# Fitting an antibody to Immunity protein 50

The surface this antibody covers on bacterial Immunity protein 50 is mostly strands, bordered by loops. Isoleucine, leucine and tyrosine side chains lie there among lysines, aspartates and an arginine.

Target sequence: MKYIAQIIEFNEDLEFILKIKVRNEILEVFSSSIPSCIDLKKNYLIDLEATIFDNYLIEKIHYPHQIKQIDNSLRYEIIGYLKEGKIDVNGLIFEDDILNRDFFYLDNNTVKWTIDRINADFDDRD

Starting antibody Fv: VH: QVQLVQSGAEVKKPGASVKVSCKASGYTFFGHQLNWVRQAPGQGLEWMGEIEPVFGLTYYDEKFQGRVTMTRDTSISTAYMELSRLRSDDTAVYYCARADEEDPVNFDYWGQGTTVTVSS VL: DIQMTQSPSFLSASVGDRVTITCRASQSDSNLFAWYQQKPEKAPKRLIYKASTLQSGVPSRFSGSGSGTEFTLTISSLQPEDFATYYCQQQLFDTYTFGQGTKLEIK

Backbone model:
């Protein structure tokens, strides 16, 4: 899903990792398309994508919506509402075709979805 | 082929509410946010807010916060904008507009507009 | 608050003239702006998006440029059908802001 975001923090020692502010959330994300000249005052158009490498972990839950970073990793636990292959957590929407294909029985429920990282793809028009 | 067809003109008294509809066709309704923009006679364009069609998430401009309600009915691919506590300066043409999915920062298709007249 | 200042507010020009309309934003933006044409009693029509990308079906005499806080719409050879009001637009965060408009009159 595409959003307007600001880059809050970029550590040159941690290649491909940055902190962004999007909506009311601060997220630590992975990106292979980080702009060559980072401007902390600039608004960026980004595409946010959830990435799961191996184990697809999702289950129905009755719990307040939240997005929570797991330990000191890039992994996230997302508790949000699932509908039409999309999960809404506080106005951030993540999508994955697998949610419709393999988990349609969870549709229209609050779910706990564990992802390995959030990928951010930057518009590179510059 | 993409069409946004709006409901007909309305005449309202001050203090009333108006609800304008926008029926979408020719595309996947869930794929695009819908926006509402108004234009008072002889004036410029004024963005009112948007609705995300899957979850019904809404974002309103501050000047309309508390008076505007945007909804949708996904079963008939239709969005709605309701403006309450109408005043004479709410007299305008009200447009629905579709956000471009590839560049969501602007509107690639517009409805024909709905004239709302608020008079005593 | 985000403000868009469009200049000029009115422009009178002859067929064949080159015209330029400028829009200034109160905040920096990379490519999150568009230009619209509106003819009397019609809905607006998108001309240019992403600052410089021409909408399909729009004549090539229209072009857009700019970055940061200043954007321009250029009509290289004005035609009689270009009589209209032109609006710039940008998105910052979750809001959209339009310029106040430029009314273009053909002599």

Every structure and binding effect here is a computed estimate that experiments would have to confirm. Numbering is sequential along each chain, and antibody residues are marked heavy or light. Each mutant is compared with the reference, the best design so far.

## 1. Heavy 101, light 30 and 91

What happens with glycine in place of heavy Glu101, glutamine in place of light Ser30 and phenylalanine in place of light Gln91? The serine rests against target Lys42, while the glutamate grazes target Lys2 and light Gln91 grazes target Ile4.

The mutant ranks far lower, and no reliable pose emerges. Glycine may loosen CDR-H3, or the ring may crowd CDR-L3, but neither effect is isolated.

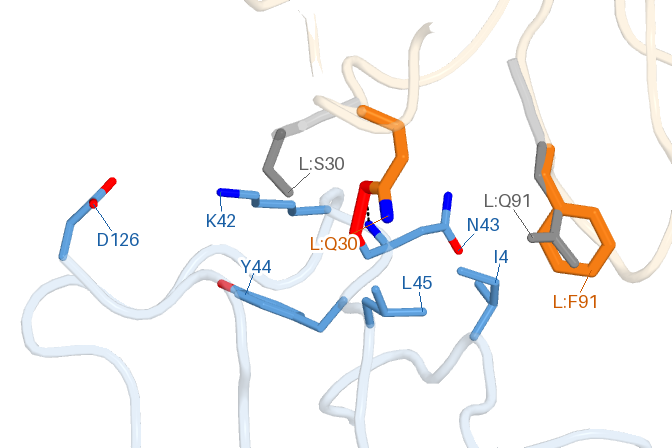
Light Ser30 to glutamine and Gln91 to phenylalanine, with old side chains gray, new ones orange, and target residues including Ile4 and Lys42 blue. Throughout, dashed lines are the polar contacts of just the one model drawn; a bond that most other predictions lack is treated as absent in the text.

## 2. Heavy 54

Heavy Val54, in CDR-H2, leans on target Lys83. How does phenylalanine fare in its place?

Predicted affinity rises sharply, and this becomes the reference. The new residue makes a backbone hydrogen bond to target Lys83 and lies against Lys83, Glu84 and Lys86. These charged side chains have hydrocarbon stems, which a broad ring probably covers better than valine can.

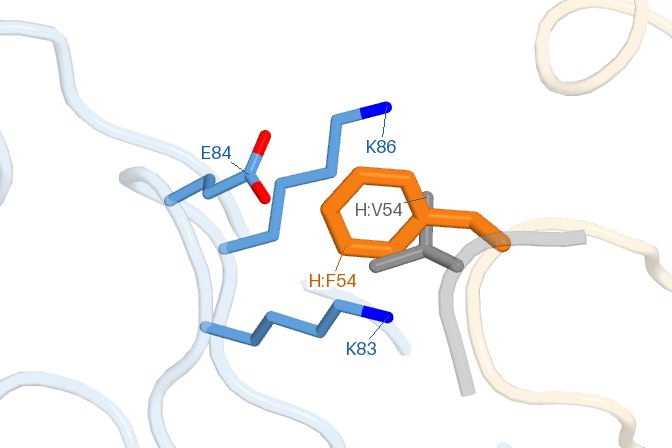
Heavy Val54 to phenylalanine, beside target Lys83, Glu84 and Lys86.

## 3. Heavy 104, light 30 and 92

What about tryptophan in place of heavy Pro104, glutamine in place of light Ser30 and serine in place of light Leu92? The proline sits against target Lys2 and Leu45. Both light residues brush target Asn43, and light Ser30 also skims target Lys42.

This mutant ranks lower. Glutamine meets target Lys42 and serine hydrogen-bonds to target Asn43, but tryptophan keeps only the Lys2 contact. Losing a hydrophobic contact and proline's stiffness may outweigh the gains.

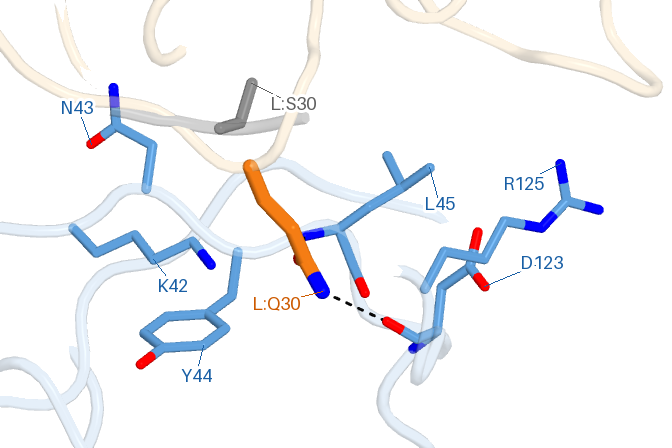
Light Ser30 to glutamine, with target residues including Lys42 and Asn43.

## 4. Heavy 54 and 57, light 30

Heavy Phe54 covers target Lys83, Glu84 and Lys86, heavy Leu57 covers target Asp88, Gly91 and Ile93, and light Ser30 skims target Lys42 and Asn43. What follows from glutamate, phenylalanine and tyrosine in their respective places?

Predicted affinity falls steeply, leaving no dependable model of the complex. Glutamate might seem suited to lysines, but it gives up the ring and may repel target Glu84. The other changes could also contribute.

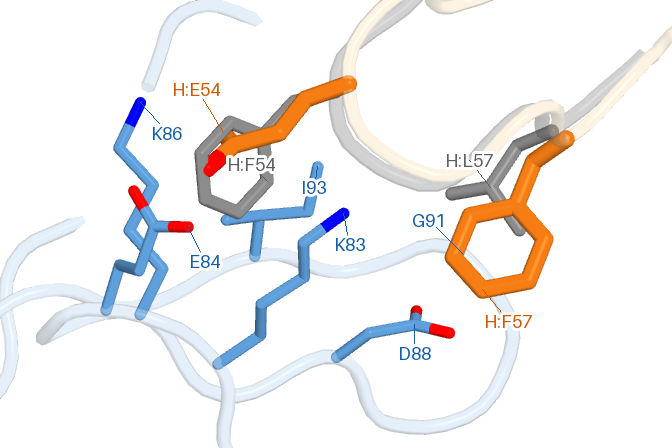
Heavy Leu57 to phenylalanine and Phe54 to glutamate, overlaid on the earlier pose near target Lys83, Glu84 and Ile93.

## 5. Heavy 33, light 29 and 95

Take leucine in place of heavy Gln33, asparagine in place of light Asp29 and leucine in place of light Thr95. The glutamine just reaches target Met1 and Arg23, the aspartate grazes target Lys42 and Asn43, and the threonine has no lasting contact. Does the ranking move?

It does: the mutant ranks lower. Neither leucine engages the target, and asparagine keeps the same faint contacts, so the interface offers little explanation.

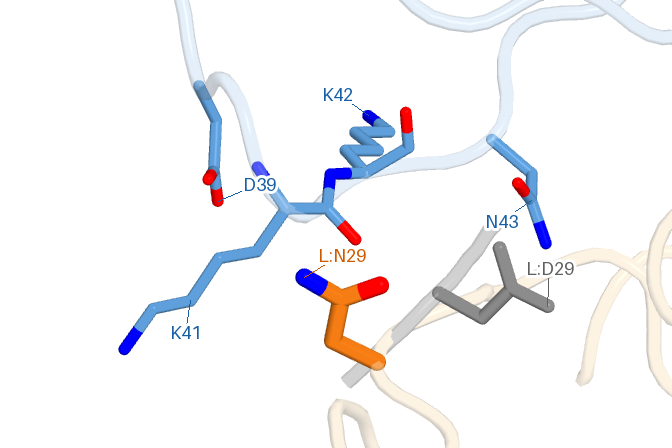
Light Asp29 to asparagine, near target Lys42 and Asn43.

## 6. Heavy 103, light 28 and 29

What comes of tyrosine in place of heavy Asp103, isoleucine in place of light Ser28 and asparagine in place of light Asp29? The old residues make only glancing contacts, respectively with target Leu45, with Lys41 and Lys42, and with Lys42 and Asn43.

The mutant ranks higher, and all three changes enter the reference. Tyrosine settles against target Leu45, isoleucine brushes target Asp39, Lys41 and Asn43, and asparagine loses steady contact. Light Lys50 also loses a salt bridge to target Asp123. Covering the hydrophobic leucine plausibly compensates, though no single change can take the credit.

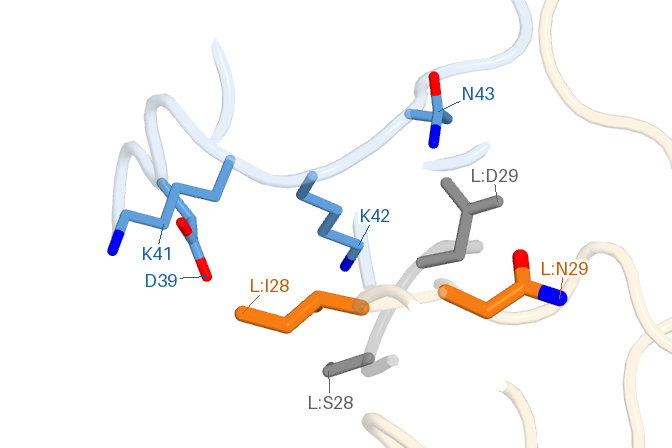
Light Ser28 to isoleucine and Asp29 to asparagine, with target Asp39, Lys41, Lys42 and Asn43.

## 7. Heavy 54 and 101, light 93

Now consider serine in place of heavy Phe54, tryptophan in place of heavy Glu101 and asparagine in place of light Phe93. The heavy ring spans target Lys83, Glu84 and Lys86, the light ring meets target Gln6, and the glutamate has no regular target partner. Where does this mutant rank?

It ranks far lower, and its placement is uncertain. Trading both rings for small polar groups probably removes much of the packing, while tryptophan's part is unknown.

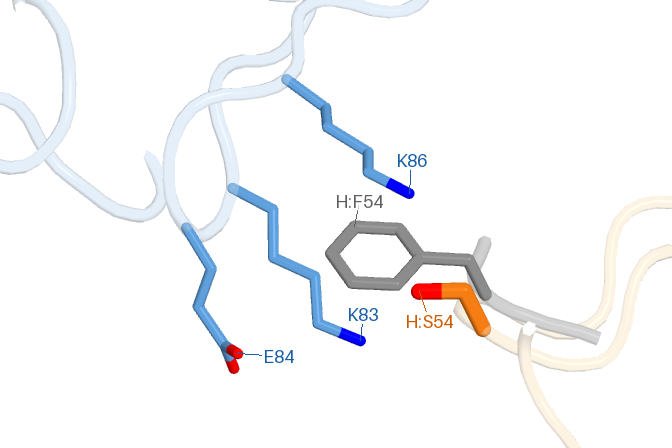
Heavy Phe54 to serine, overlaid on the earlier pose beside target Lys83, Glu84 and Lys86.

## 8. Heavy 55, light 93 and 94

Heavy Phe55 nestles among target Tyr81, Lys83, Lys86, Ile87, Asp88 and Ile93. Light Phe93 touches target Gln6, and light Asp94 forms a salt bridge with target Arg23. What do lysine, tyrosine and tryptophan do in their respective places?

Predicted affinity falls a long way, with no trustworthy pose to inspect. Lysine would bring positive charge into a partly hydrophobic site already flanked by lysines, and tryptophan cannot keep the salt bridge. Either could be costly.

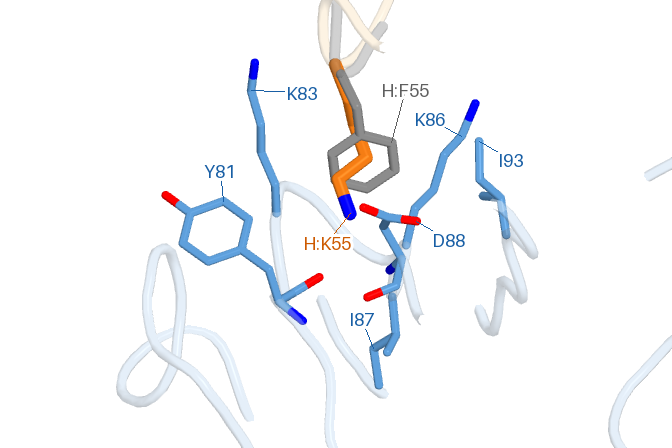
Heavy Phe55 to lysine, overlaid on the earlier pose among target Tyr81, Lys83, Lys86 and Ile93.

## 9. Heavy 57 and 103, light 30

How about isoleucine in place of heavy Leu57, leucine in place of heavy Tyr103 and threonine in place of light Ser30? The old leucine contacts target Asp88 and Ile93, the tyrosine covers target Leu45, and the serine skims target Lys42 and Asn43.

The result ranks lower. Isoleucine keeps its predecessor's partners and adds target Gly91, and threonine rests on target Lys42, but heavy Leu103 hardly reaches target Leu45. Reach may matter there as well as hydrophobicity.

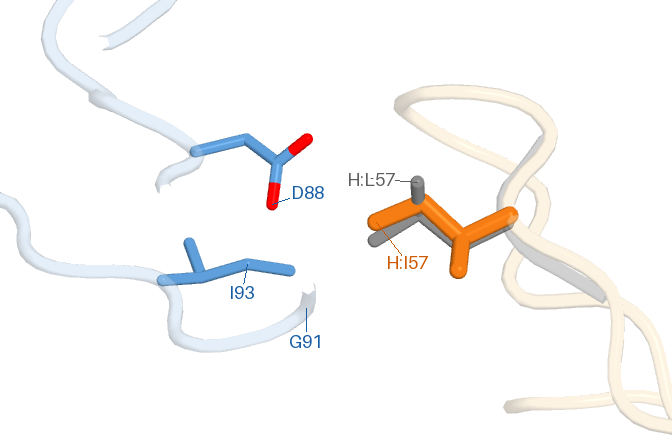
Heavy Leu57 to isoleucine, with target Asp88, Gly91 and Ile93.

## 10. Light 30, 93 and 94

Light Ser30 grazes target Lys42 and Asn43, light Phe93 lies on target Gln6, and light Asp94 pairs with target Arg23. What if aspartate, valine and glutamine take their respective places?

Predicted affinity falls. Aspartate finds no stable partner, valine still meets target Gln6, and glutamine touches target Arg23 without a salt bridge. Elsewhere, light Asn31 gains a hydrogen bond to target Arg125, while light Leu92 loses its packing with target Asn43. The missing charge pair is a plausible cause.

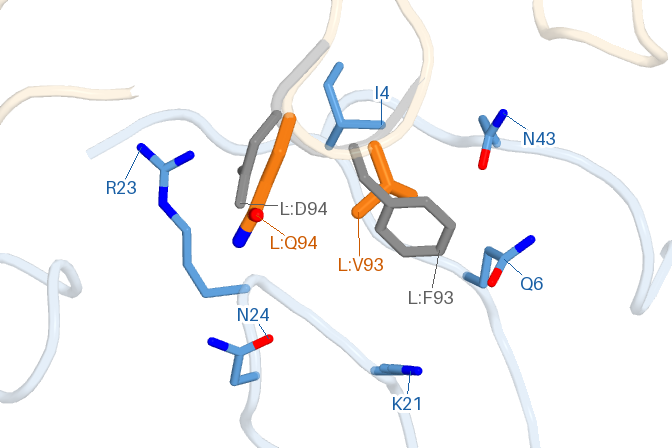
Light Phe93 to valine and Asp94 to glutamine, near target Gln6 and Arg23.

## 11. Heavy 55

Tyrosine in place of heavy Phe55 adds a hydroxyl to the ring held among target Tyr81, Lys83, Lys86, Ile87, Asp88 and Ile93. What does that do?

The mutant ranks far lower and cannot be placed with confidence. This change stands alone, so the preference for phenylalanine is clear. The site may be too snug for a hydroxyl, or may strip it of water without enough in return.

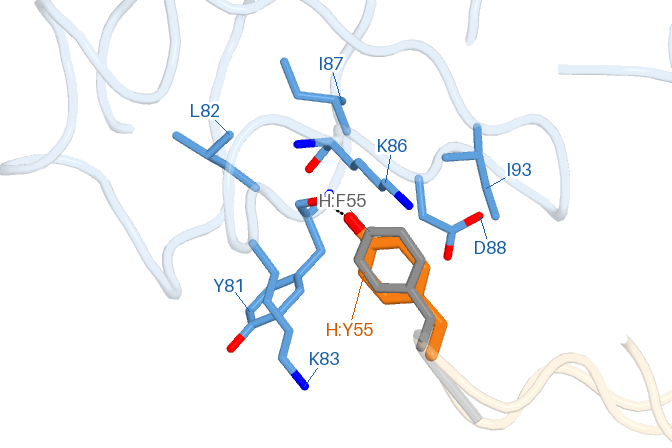
Heavy Phe55 to tyrosine, among target residues including Tyr81, Lys86 and Ile87.

## 12. Light 30

What does glutamine in place of light Ser30 do by itself? The serine has only slight contact with target Lys42 and Asn43.

Predicted affinity holds about level, and the reference stays. Glutamine makes no lasting contact. Elsewhere, heavy Glu50 gains a salt bridge to target Arg23, light Phe93 reaches target Ile4 and Val22, and heavy Phe55 loses target Ile87. This tolerance suggests that the companion changes drive the losses in mutants 1 and 3, although their references differ.

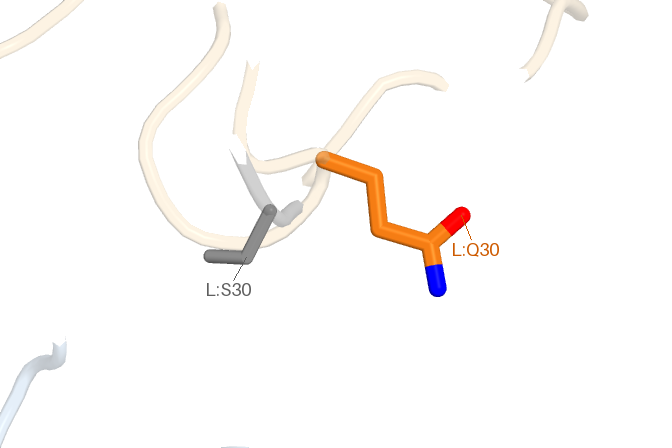
Light Ser30 to glutamine, with the old binder overlaid on the new pose and no target residue near enough to draw.

## 13. Heavy 55 and 57, light 28

Suppose tyrosine in place of heavy Phe55 comes with asparagine in place of heavy Leu57 and tryptophan in place of light Ile28. The phenylalanine fills its site by target Tyr81 and Ile87, the leucine covers target Asp88 and Ile93, and the isoleucine brushes target Asp39, Lys41 and Asn43. How does the combination fare?

It ranks far lower. Tyrosine hydrogen-bonds to the backbone of target Tyr81 and Lys86, asparagine bonds to target Asp88, and tryptophan leans on target Lys41. Yet the ring no longer meets target Ile87, and heavy Phe54 loses its backbone bond to target Lys83. New hydrogen bonds apparently cannot replace a close nonpolar fit.

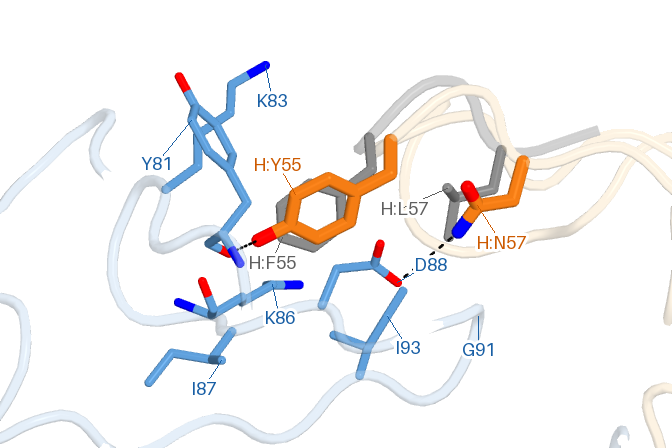
Heavy Phe55 to tyrosine and Leu57 to asparagine, near target Tyr81, Lys86 and Asp88.

## 14. Heavy 30, light 28 and 92

What about threonine in place of heavy Phe30, histidine in place of light Ile28 and serine in place of light Leu92? The phenylalanine has no steady target contact, the isoleucine grazes target Asp39, Lys41 and Asn43, and the leucine rests on target Asn43.

Predicted affinity rises, and all three changes are kept. Histidine hydrogen-bonds to target Asp39 and lies against Lys42, while serine only brushes target Asn43 and threonine stays uninvolved. A polar ring probably suits this charged loop, though its effect is not isolated.

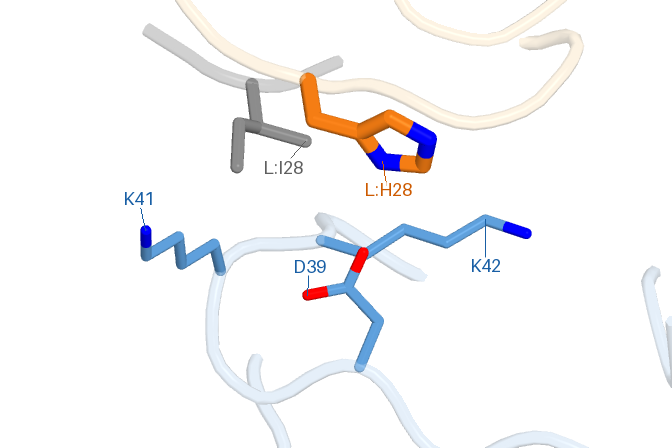
Light Ile28 to histidine, with target Asp39, Lys41 and Lys42.

## What this target wants

Mutant 14 is the best overall and ranks far higher than the start. It carries heavy Thr30, Phe54 and Tyr103, with light His28, Asn29 and Ser92.

Final sequence: VH: QVQLVQSGAEVKKPGASVKVSCKASGYTFTGHQLNWVRQAPGQGLEWMGEIEPFFGLTYYDEKFQGRVTMTRDTSISTAYMELSRLRSDDTAVYYCARADEEYPVNFDYWGQGTTVTVSS VL: DIQMTQSPSFLSASVGDRVTITCRASQHNSNLFAWYQQKPEKAPKRLIYKASTLQSGVPSRFSGSGSGTEFTLTISSLQPEDFATYYCQQQSFDTYTFGQGTKLEIK

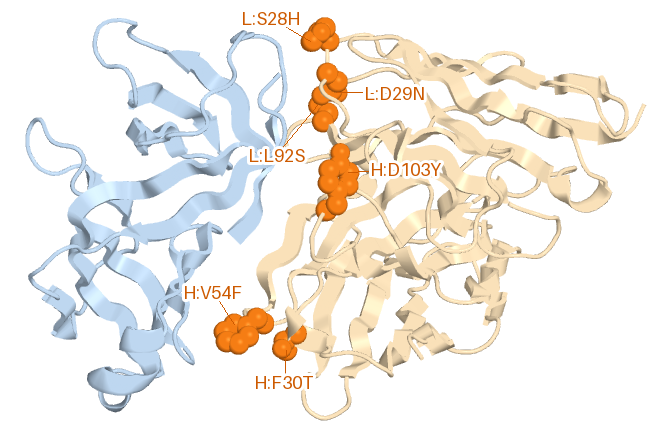
The final complex, with the target pale blue, the binder pale orange and side chains that differ from the start as orange spheres.

The predictions most clearly favor phenylalanines at heavy 54 and 55, covering the target's surface from the stems of Lys83 and Lys86 to Ile93, with heavy Leu57 alongside. On the weaker evidence of grouped changes, they favor tyrosine at heavy 103 over target Leu45, proline at heavy 104, an aromatic ring at light 93, an acid at light 94 facing target Arg23, and a hydrogen-bonding residue at light 28 near target Asp39. Light 30 accepts serine or glutamine.

They disfavor even an added hydroxyl at heavy 55, and they go against mutants that put small polar or charged residues in place of the CDR-H2 rings or give up the light Asp94 salt bridge.